# Nanobody design against Streptococcus PduH

The target was the PduH protein from Streptococcus, possibly a single domain of it.

Target sequence: MTIQLSNKPKIIFYIPKDSETTVFDQVGFGIEEEGIPFEYIQAESVEDVVLTAHRASHESSLLVGIAANKHDIVLHYRNLPKEKYVYRIKQYDGVGNRELRLLGTNAARLVKGVPFNTSSIFDVTF

Starting nanobody, numbered sequentially and not by an antibody scheme: QVQLQESGGGLVQAGGSLRLSCAASGSSISNYRVGWYRQAPGKQREFVAISLNTLIYYAGSVKGRFTISRDNAKNTVYLQMNSLEPEDTAVYYCNVSRGSDEYWGQGTQVTVSA

Predicted structure:
């Protein structure tokens, strides 16, 4: 895997280094179904998942970042304050495929500027 | 290419109101994310308000007093600022973005006197 964060427009998705990407397949499918490219980056530590998602959004030329730690997935946007994430799924191992896919859909929709598909499972700061 | 021109700043007494405008030209911004930021002298630029698709966020210090809105027919973003406080004194910048495109205005000064 070659990390080329500034080379092509992509959503950046940080995951724990020991995670199989298949754990996050449904999120990836949601992004790709909306026609937006993304890239997984395996990181040594994702202890502060919100900060890591915000960092990902700064590394993405599409201004959108995602991060997962062992429990949660966070969708973030570069021009938000680091604590004001867009959506968070808490305890994603207990969440069904539909909601995981919807998070990916919304990441891509954030890039495109089109309305989100909401869900009660998404934690918000607004 | 999008060009942004802010207006509506000025001097106002505490408790007063101002409406900032950010007129966009060159292309429609109807599908852009829009936001307002501010920077006081010697401070970092800080978030004020943003409209992300269908979500609107405000900084805690302005929530309930400021309202972001837009008029797509006029290709213009607004910030209604009510109950102004001296701590709101800053240069206010508008921002629009979509995909990898991002544009900033030149800023408009807001000064709130005690």
């Amino acid at each position: 895997m070659t990390i080329q964060l500034s080379n092509k427009p992509k959503i950046i998705f940080y995951i724990p280094k020991d995670s199989e990407t298949t754990v996050f397949d449904q999120v990836g499918f949601g992004i790709e179904e909306e026609g937006i490219p993304f890239e997984y980056i395996q990181a040594e530590s994702v202890e502060d998942v919100v900060l890591t998602a915000h960092r990902a959004s700064h590394e993405s030329s599409l201004l959108v970042g995602i991060a997962a730690n062992k429990h949660d997935i966070v969708l973030h946007y570069r021009n938000l304050p680091k604590e004001k994430y867009v959506y968070r799924i808490k305890q994603y191992d207990g969440v069904g495929n539909r909601e995981l896919r919807l998070l990916g859909t919304n990441a891509a929709r954030l890039v495109k500027g089109v309305p989100f598909n909401t869900s009660s499972i998404f934690d918000v700061t607004f | 290419q999008v060009q942004l021109q802010e207006s509506g700043g000025g001097l106002v007494q505490a408790g007063g109101s101002l409406r900032l405008s950010c007129a966009a030209s060159g292309s429609s911004i109807s599908n852009y994310r829009v936001g307002w930021y501010r920077q006081a002298p010697g401070k970092q630029r800080e978030f004020v308000a943003i409209s992300l698709n269908t979500l609107i966020y405000y900084a805690g210090s302005v929530k309930g007093r400021f309202t972001i809105s837009r008029d797509n027919a006029k290709n213009t973003v607004y910030l209604q600022m009510n109950s102004l406080e001296p701590e709101d004194t800053a240069v206010y910048y508008c921002n629009v973005s979509r995909g990898s495109d991002e544009y900033w205005g030149q800023g408009t000064q807001v000064t709130v006197s005690a």

All structures and binding outcomes described here were computed, and none was measured.

## Round 1: Asn31Asp

The binder bearing Asn31Asp was predicted to engage the target about as tightly as the starting design did. Asn31, in CDR1, only grazed the target's Lys112 and Gly113, and aspartate did the same. A negative charge near a lysine can help, but this one formed no salt bridge, perhaps because it lay too far out. The starting sequence remained the working design.

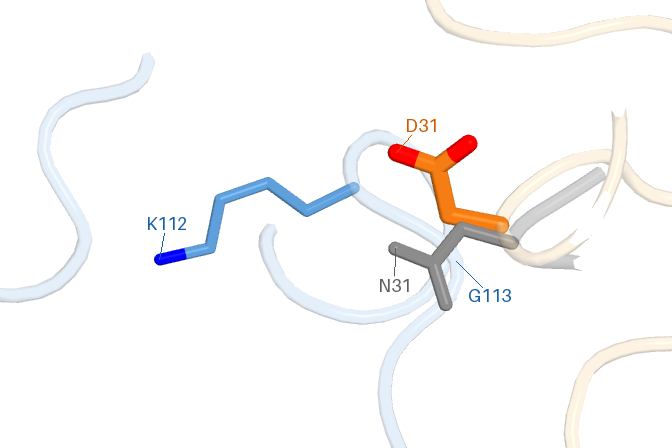
Asn31Asp beside the target's Lys112 and Gly113, with the old side chain in gray, the new one in orange and target residues in blue. Each close-up shows one of several predicted models, with close polar atoms joined by dashes; the text goes by what most predictions agree on, which may be fewer bonds.

## Round 2: Tyr58Gln + Ser100Ala

Predicted binding improved after Tyr58Gln + Ser100Ala. Before and after the swaps, position 58 in CDR2 brushed the target's Lys84, and position 100 in CDR3 brushed its Ser61 and Leu62.

The contacts that changed lay elsewhere. The binder's Phe47 settled against the target's Lys84 and its Ile50 against Leu80, while its Thr54 and Leu55 drew away from the target's Pro115 and Tyr87, respectively. A small shift in seating may explain the gain, but neither swap could be credited alone. Both entered the working design.

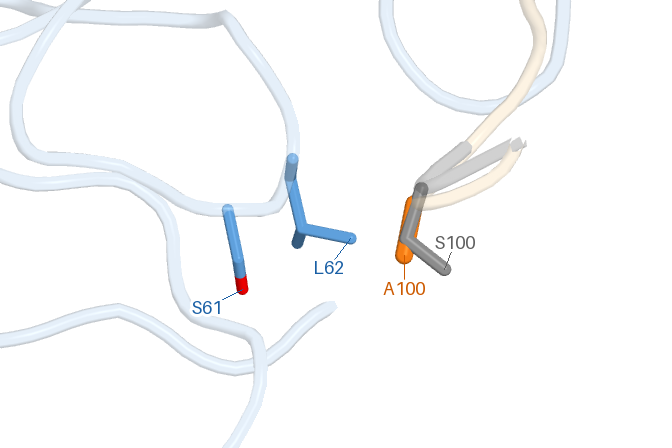
Ser100Ala with the target's Ser61 and Leu62.

## Round 3: Ile50Pro

With Ile50Pro, predicted affinity fell far below that of the working design. Ile50, in CDR2, had rested against the target's Leu80, whereas the proline variant could not be placed reliably on the target at all. Proline lacks a backbone NH and fits poorly in most strands, so it may have distorted the base of CDR2 as well as removing a hydrophobic contact. Ile50 was retained.

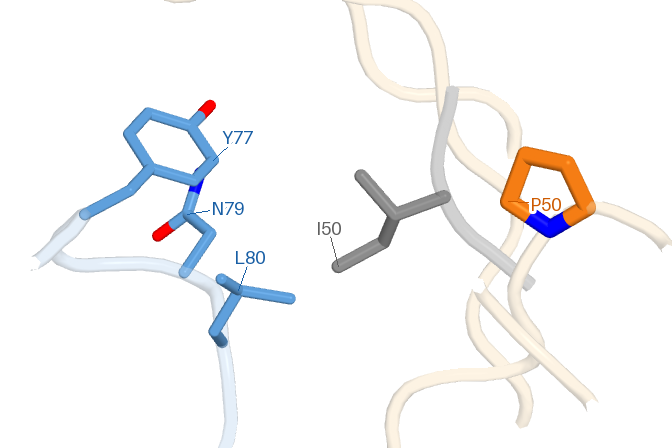
Ile50Pro, laid onto the earlier design's pose, with the target's Tyr77, Asn79 and Leu80.

## Round 4: Ile56Val

In silico, Ile56Val left affinity essentially unchanged. Both side chains at this CDR2 position made only glancing contact with the target's Phe126. Valine keeps the branched shape of isoleucine with one carbon fewer, and that carbon apparently did little for the interface. The working design kept Ile56.

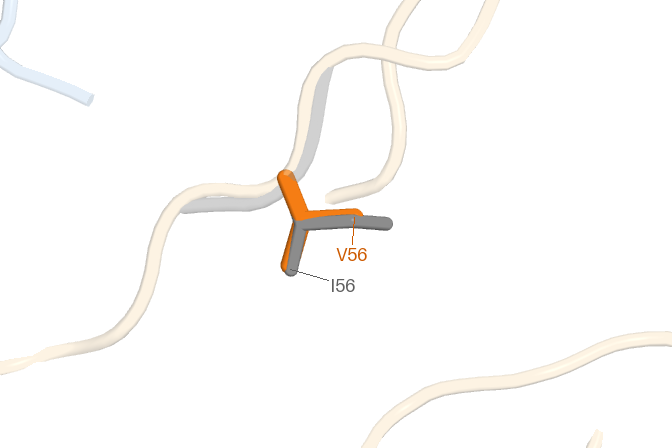
Ile56Val, with no target residue close enough to be drawn.

## Round 5: Glu102Asn

The binder bearing Glu102Asn was predicted to hold the target more tightly than the working design did. Glu102, in CDR3, had formed a salt bridge with the target's Arg78 and a hydrogen bond to its Asn79. The shorter, neutral asparagine gave up the salt bridge, kept the hydrogen bond and lay against the target's Leu63.

The binder's Arg33 also shifted, trading hydrogen bonds to the target's Tyr77 and Val111 backbone for a bond to the Arg109 backbone and contact with Gly113. The binder's Leu52 moved from the target's Leu80 to Phe116. Exposed salt bridges often contribute little, and the gain may have come from this wider rearrangement as much as from the asparagine itself. Asn102 joined the working design.

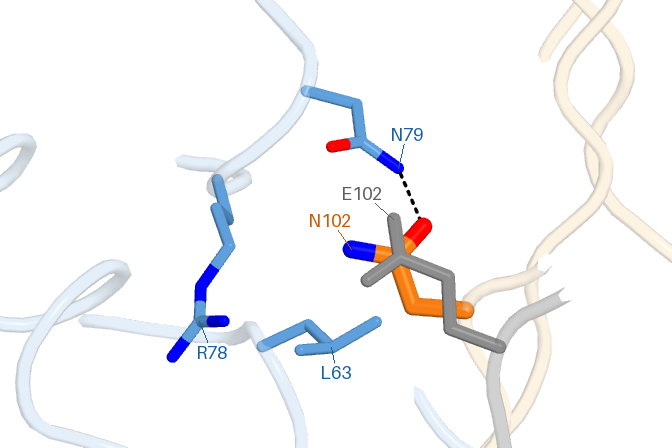
Glu102Asn with the target's Leu63, Arg78 and Asn79.

## Round 6: Leu55Ser + Arg98Leu

Predicted binding deteriorated sharply after Leu55Ser + Arg98Leu. Leu55, in CDR2, had nestled against the target's Phe116 and Phe126, while serine made no lasting contact. Arg98, in CDR3, had lain along the target's Lys112 and Gly113, while leucine merely skimmed those residues, Tyr77 and Val111.

A small polar side chain is a poor partner for aromatic rings, and leucine lacks the reach of arginine, so either swap could have done the damage. The binder's Ile50 also lost its hold on the target's Asn79 and Leu80. Both swaps were discarded.

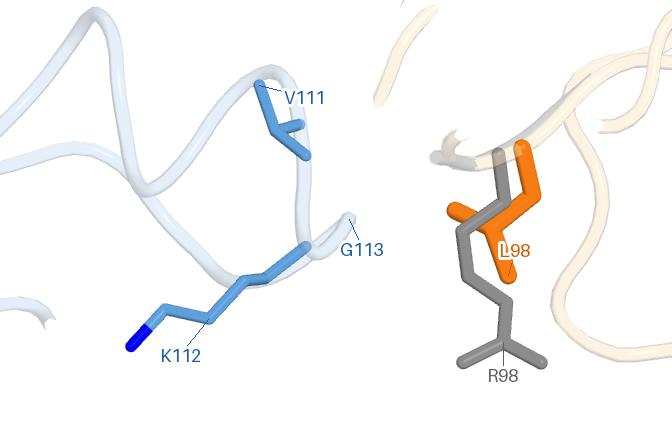
Arg98Leu with the target's Val111, Lys112 and Gly113.

## Round 7: Ile56Leu + Asn102Asp

Relative to the working design, Ile56Leu + Asn102Asp lowered the modelled affinity. Leu56 grazed the target's Phe126 as isoleucine had. Asp102 preserved the contact with the target's Leu63 and the hydrogen bond to Asn79, but its charge found no salt bridge with Arg78.

An unpaired charge beside a leucine could be costly, as could altered branching within CDR2. The nearly unchanged local contacts did not settle the cause, and neither swap was kept.

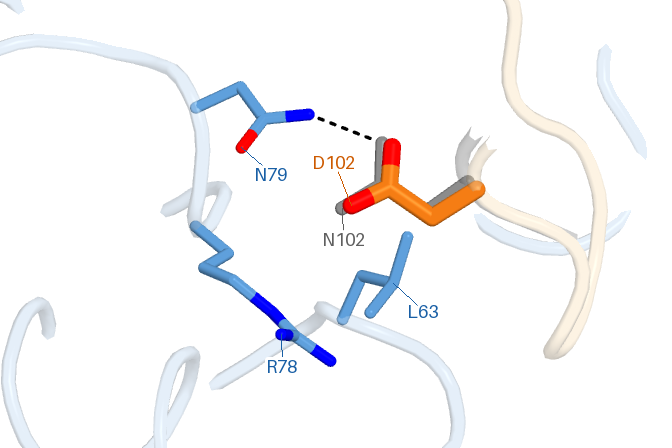
Asn102Asp with the target's Leu63, Arg78 and Asn79.

## Round 8: Tyr57Met

In silico, Tyr57Met weakened binding. Tyr57, in CDR2, had stretched across the target's Leu80, Lys84 and Phe126 and hydrogen-bonded to the backbone of its Tyr85. Methionine still reached Leu80 and Phe126 but lost the Lys84 contact and the hydrogen bond. A flexible chain probably covered this patch less well than a broad, rigid ring. Tyr57 stayed in the working design.

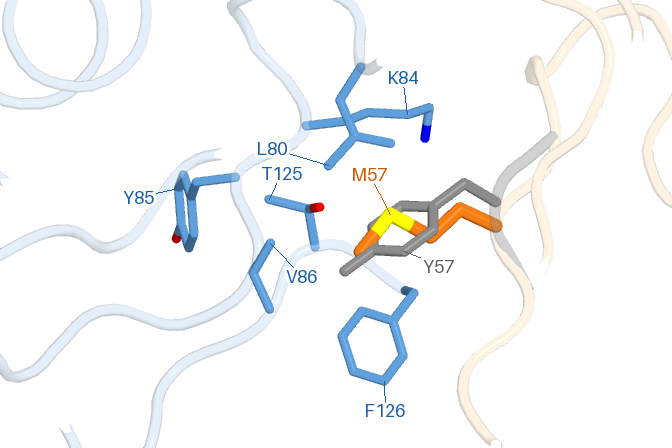
Tyr57Met with the target's Leu80, Lys84, Tyr85, Val86, Thr125 and Phe126.

## Round 9: Tyr57Ile + Ala100Asn

The binder bearing Tyr57Ile + Ala100Asn was predicted to engage the target far less tightly than the working design did. Ile57 kept contact with the target's Leu80, Lys84 and Phe126 but could not hydrogen-bond to the Tyr85 backbone. Asn100 stayed at the margin, lightly touching the target's Pro9 as well as Ser61 and Leu62. The binder's Ile50 came away from the target's Asn79 and Leu80.

Touching the same residues as tyrosine may not have amounted to filling the same space, although the swap at position 100 could also have contributed. The pair was dropped.

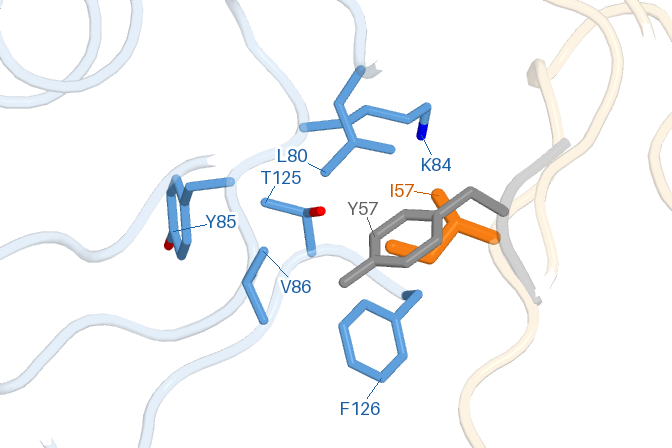
Tyr57Ile with the target's Leu80, Lys84, Tyr85, Val86, Thr125 and Phe126.

## Round 10: Tyr57Leu

Modelled binding deteriorated greatly after Tyr57Leu. Leucine reached only the target's Phe126, losing Leu80, Lys84 and the hydrogen bond to the Tyr85 backbone. With methionine and isoleucine, this suggested that hydrophobicity alone was not enough at position 57, and that tyrosine's flat ring, length or hydroxyl mattered. The working design was unchanged.

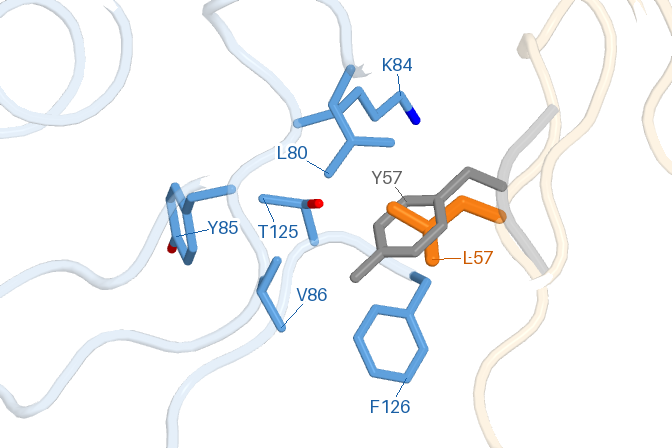
Tyr57Leu with the target's Leu80, Lys84, Tyr85, Val86, Thr125 and Phe126.

## Round 11: Arg33His

Arg33His raised the predicted affinity above that of the working design. Arg33, in CDR1, had contacted the target's Tyr77, Leu110 and Gly113 and hydrogen-bonded to the backbones of Arg109 and Leu110. Histidine kept the Tyr77 and Leu110 contacts and the bond to Leu110, and gave up the rest. Its compact, mostly neutral ring may have suited this aromatic and aliphatic surface better than a long, charged chain.

CDR2 adjusted too. The binder's Leu52 returned from the target's Phe116 to Leu80, its Asn53 bonded to the target's Val114 backbone, and the backbone of its Gln58 bonded to the target's Lys84. The binder's Tyr57 lost its bond to the target's Tyr85, which suggested that this bond was dispensable. His33 was carried forward.

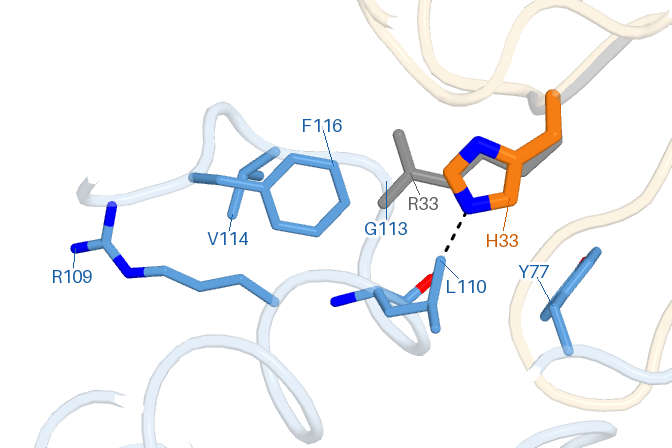
Arg33His with the target's Tyr77, Arg109, Leu110, Gly113, Val114 and Phe116.

## Round 12: Asn102Glu

In silico, Asn102Glu made no clear difference to affinity. Restoring glutamate recovered the salt bridge with the target's Arg78 and kept the hydrogen bond to Asn79, at the cost of the Leu63 contact. With His33 in the binder, the two arrangements seemed about equivalent, so the advantage of asparagine in round 5 probably depended on its surroundings. Asn102 remained.

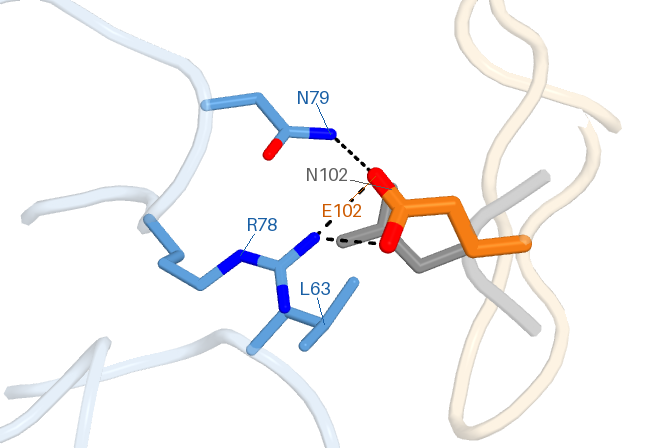
Asn102Glu with the target's Leu63, Arg78 and Asn79.

## Round 13: Ala59Ser

The binder bearing Ala59Ser was expected to bind about as tightly as the working design. Ala59, in CDR2, had just reached the target's Lys84, and serine had no persistent partner. The neighboring Gln58 lost its backbone bond to that lysine without evident penalty, consistent with a forgiving edge of the interface. The swap was not adopted.

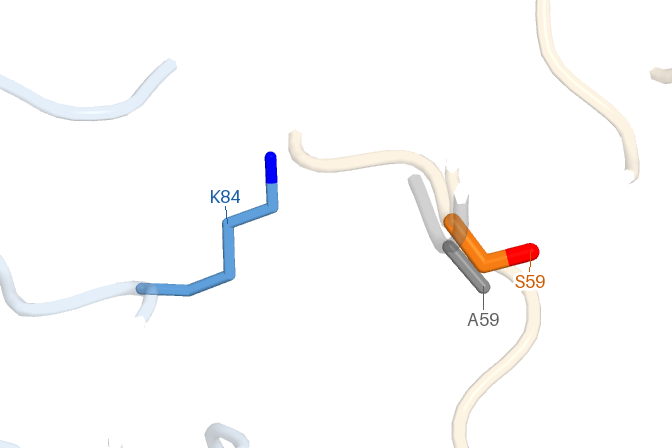
Ala59Ser with the target's Lys84.

## Round 14: Gln58Tyr

Predicted binding remained comparable after Gln58Tyr, a return to the starting residue. Both residues hydrogen-bonded to the target's Lys84 through their own backbone, which probably explains why the side chain mattered little. This hinted that Gln58 had not driven the gain in round 2, although the binder had changed since then. The working design kept glutamine.

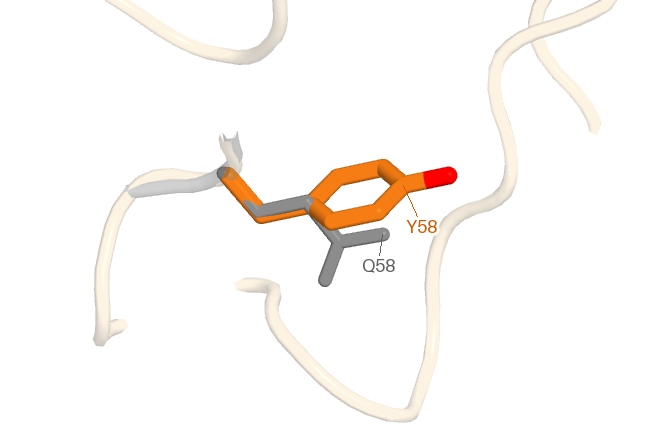
Gln58Tyr, with no target residue close enough to be drawn.

## Round 15: Leu52Ile

Leu52Ile neither raised nor lowered the modelled affinity appreciably. Leu52, in CDR2, sat against the target's Tyr77 and Leu80, and isoleucine touched both and added Phe116. Meanwhile, the binder's Tyr57 lost contact with the target's Thr125, and its Gln58 lost the bond to Lys84. This hydrophobic patch appeared to accept either isomer, and Leu52 stayed.

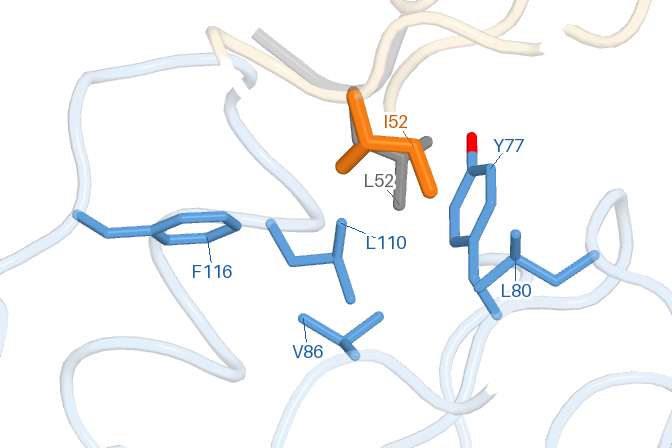
Leu52Ile with the target's Tyr77, Leu80, Val86, Leu110 and Phe116.

## Round 16: Ala59Glu

In silico, Ala59Glu left affinity about where it was. Alanine had brushed the target's Lys84, but glutamate, despite its complementary charge, formed no stable contact and presumably faced the solvent. The swap was not carried forward.

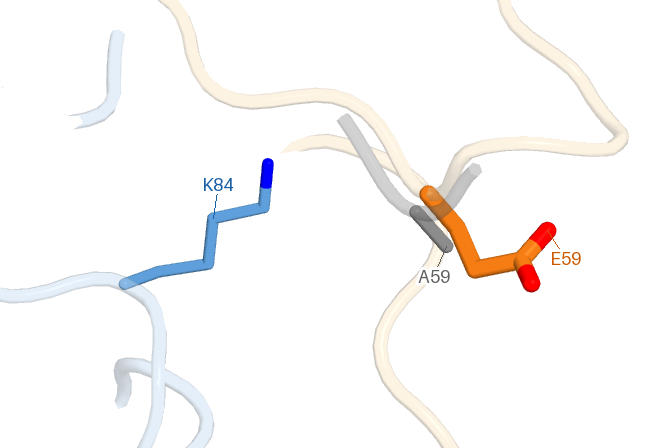
Ala59Glu with the target's Lys84.

## The resulting design

The best design was the one from round 11, carrying Arg33His + Tyr58Gln + Ser100Ala + Glu102Asn. It was predicted to bind far better than the starting nanobody, with a confidently modelled interface.

Final sequence: QVQLQESGGGLVQAGGSLRLSCAASGSSISNYHVGWYRQAPGKQREFVAISLNTLIYQAGSVKGRFTISRDNAKNTVYLQMNSLEPEDTAVYYCNVSRGADNYWGQGTQVTVSA

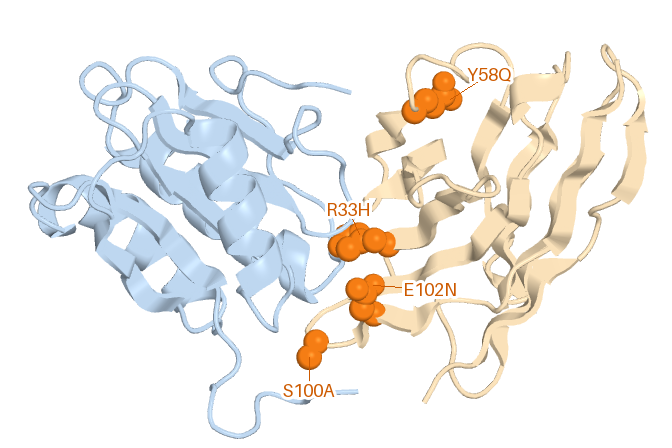
The final complex, with the target in pale blue, the binder in pale orange and the side chains that differ from the start as orange spheres.

## What the target wanted from a binder

The predictions favored hydrophobic and aromatic CDR2 side chains over the target's Tyr77, Leu80, Phe116 and Phe126. Tyrosine at binder position 57 was the clearest preference. Ile50 and either leucine or isoleucine at 52 covered Tyr77 and Leu80, while Leu55 met the phenylalanines. In CDR1, histidine at 33 was preferred to arginine against the target's Tyr77 and Leu110.

Polar contacts centered on the target's Asn79, which hydrogen-bonded to the binder's Tyr37, Asn95, Ser97 and Asn102. Of these, only position 102 was varied, and asparagine and glutamate served comparably there once His33 was present. Binder positions 31, 58 and 59 tolerated the swaps tried, as 56 did valine, and acidic residues placed near the target's lysines brought no predicted gain.

The predictions argued against proline at binder position 50 and nonaromatic replacements for Tyr57. They also disfavored Leu55Ser + Arg98Leu and Ile56Leu + Asn102Asp, though only as pairs. Overall, they favored preserving the CDR2 hydrophobic surface and the hydrogen bonds around the target's Asn79 over adding charges at the rim.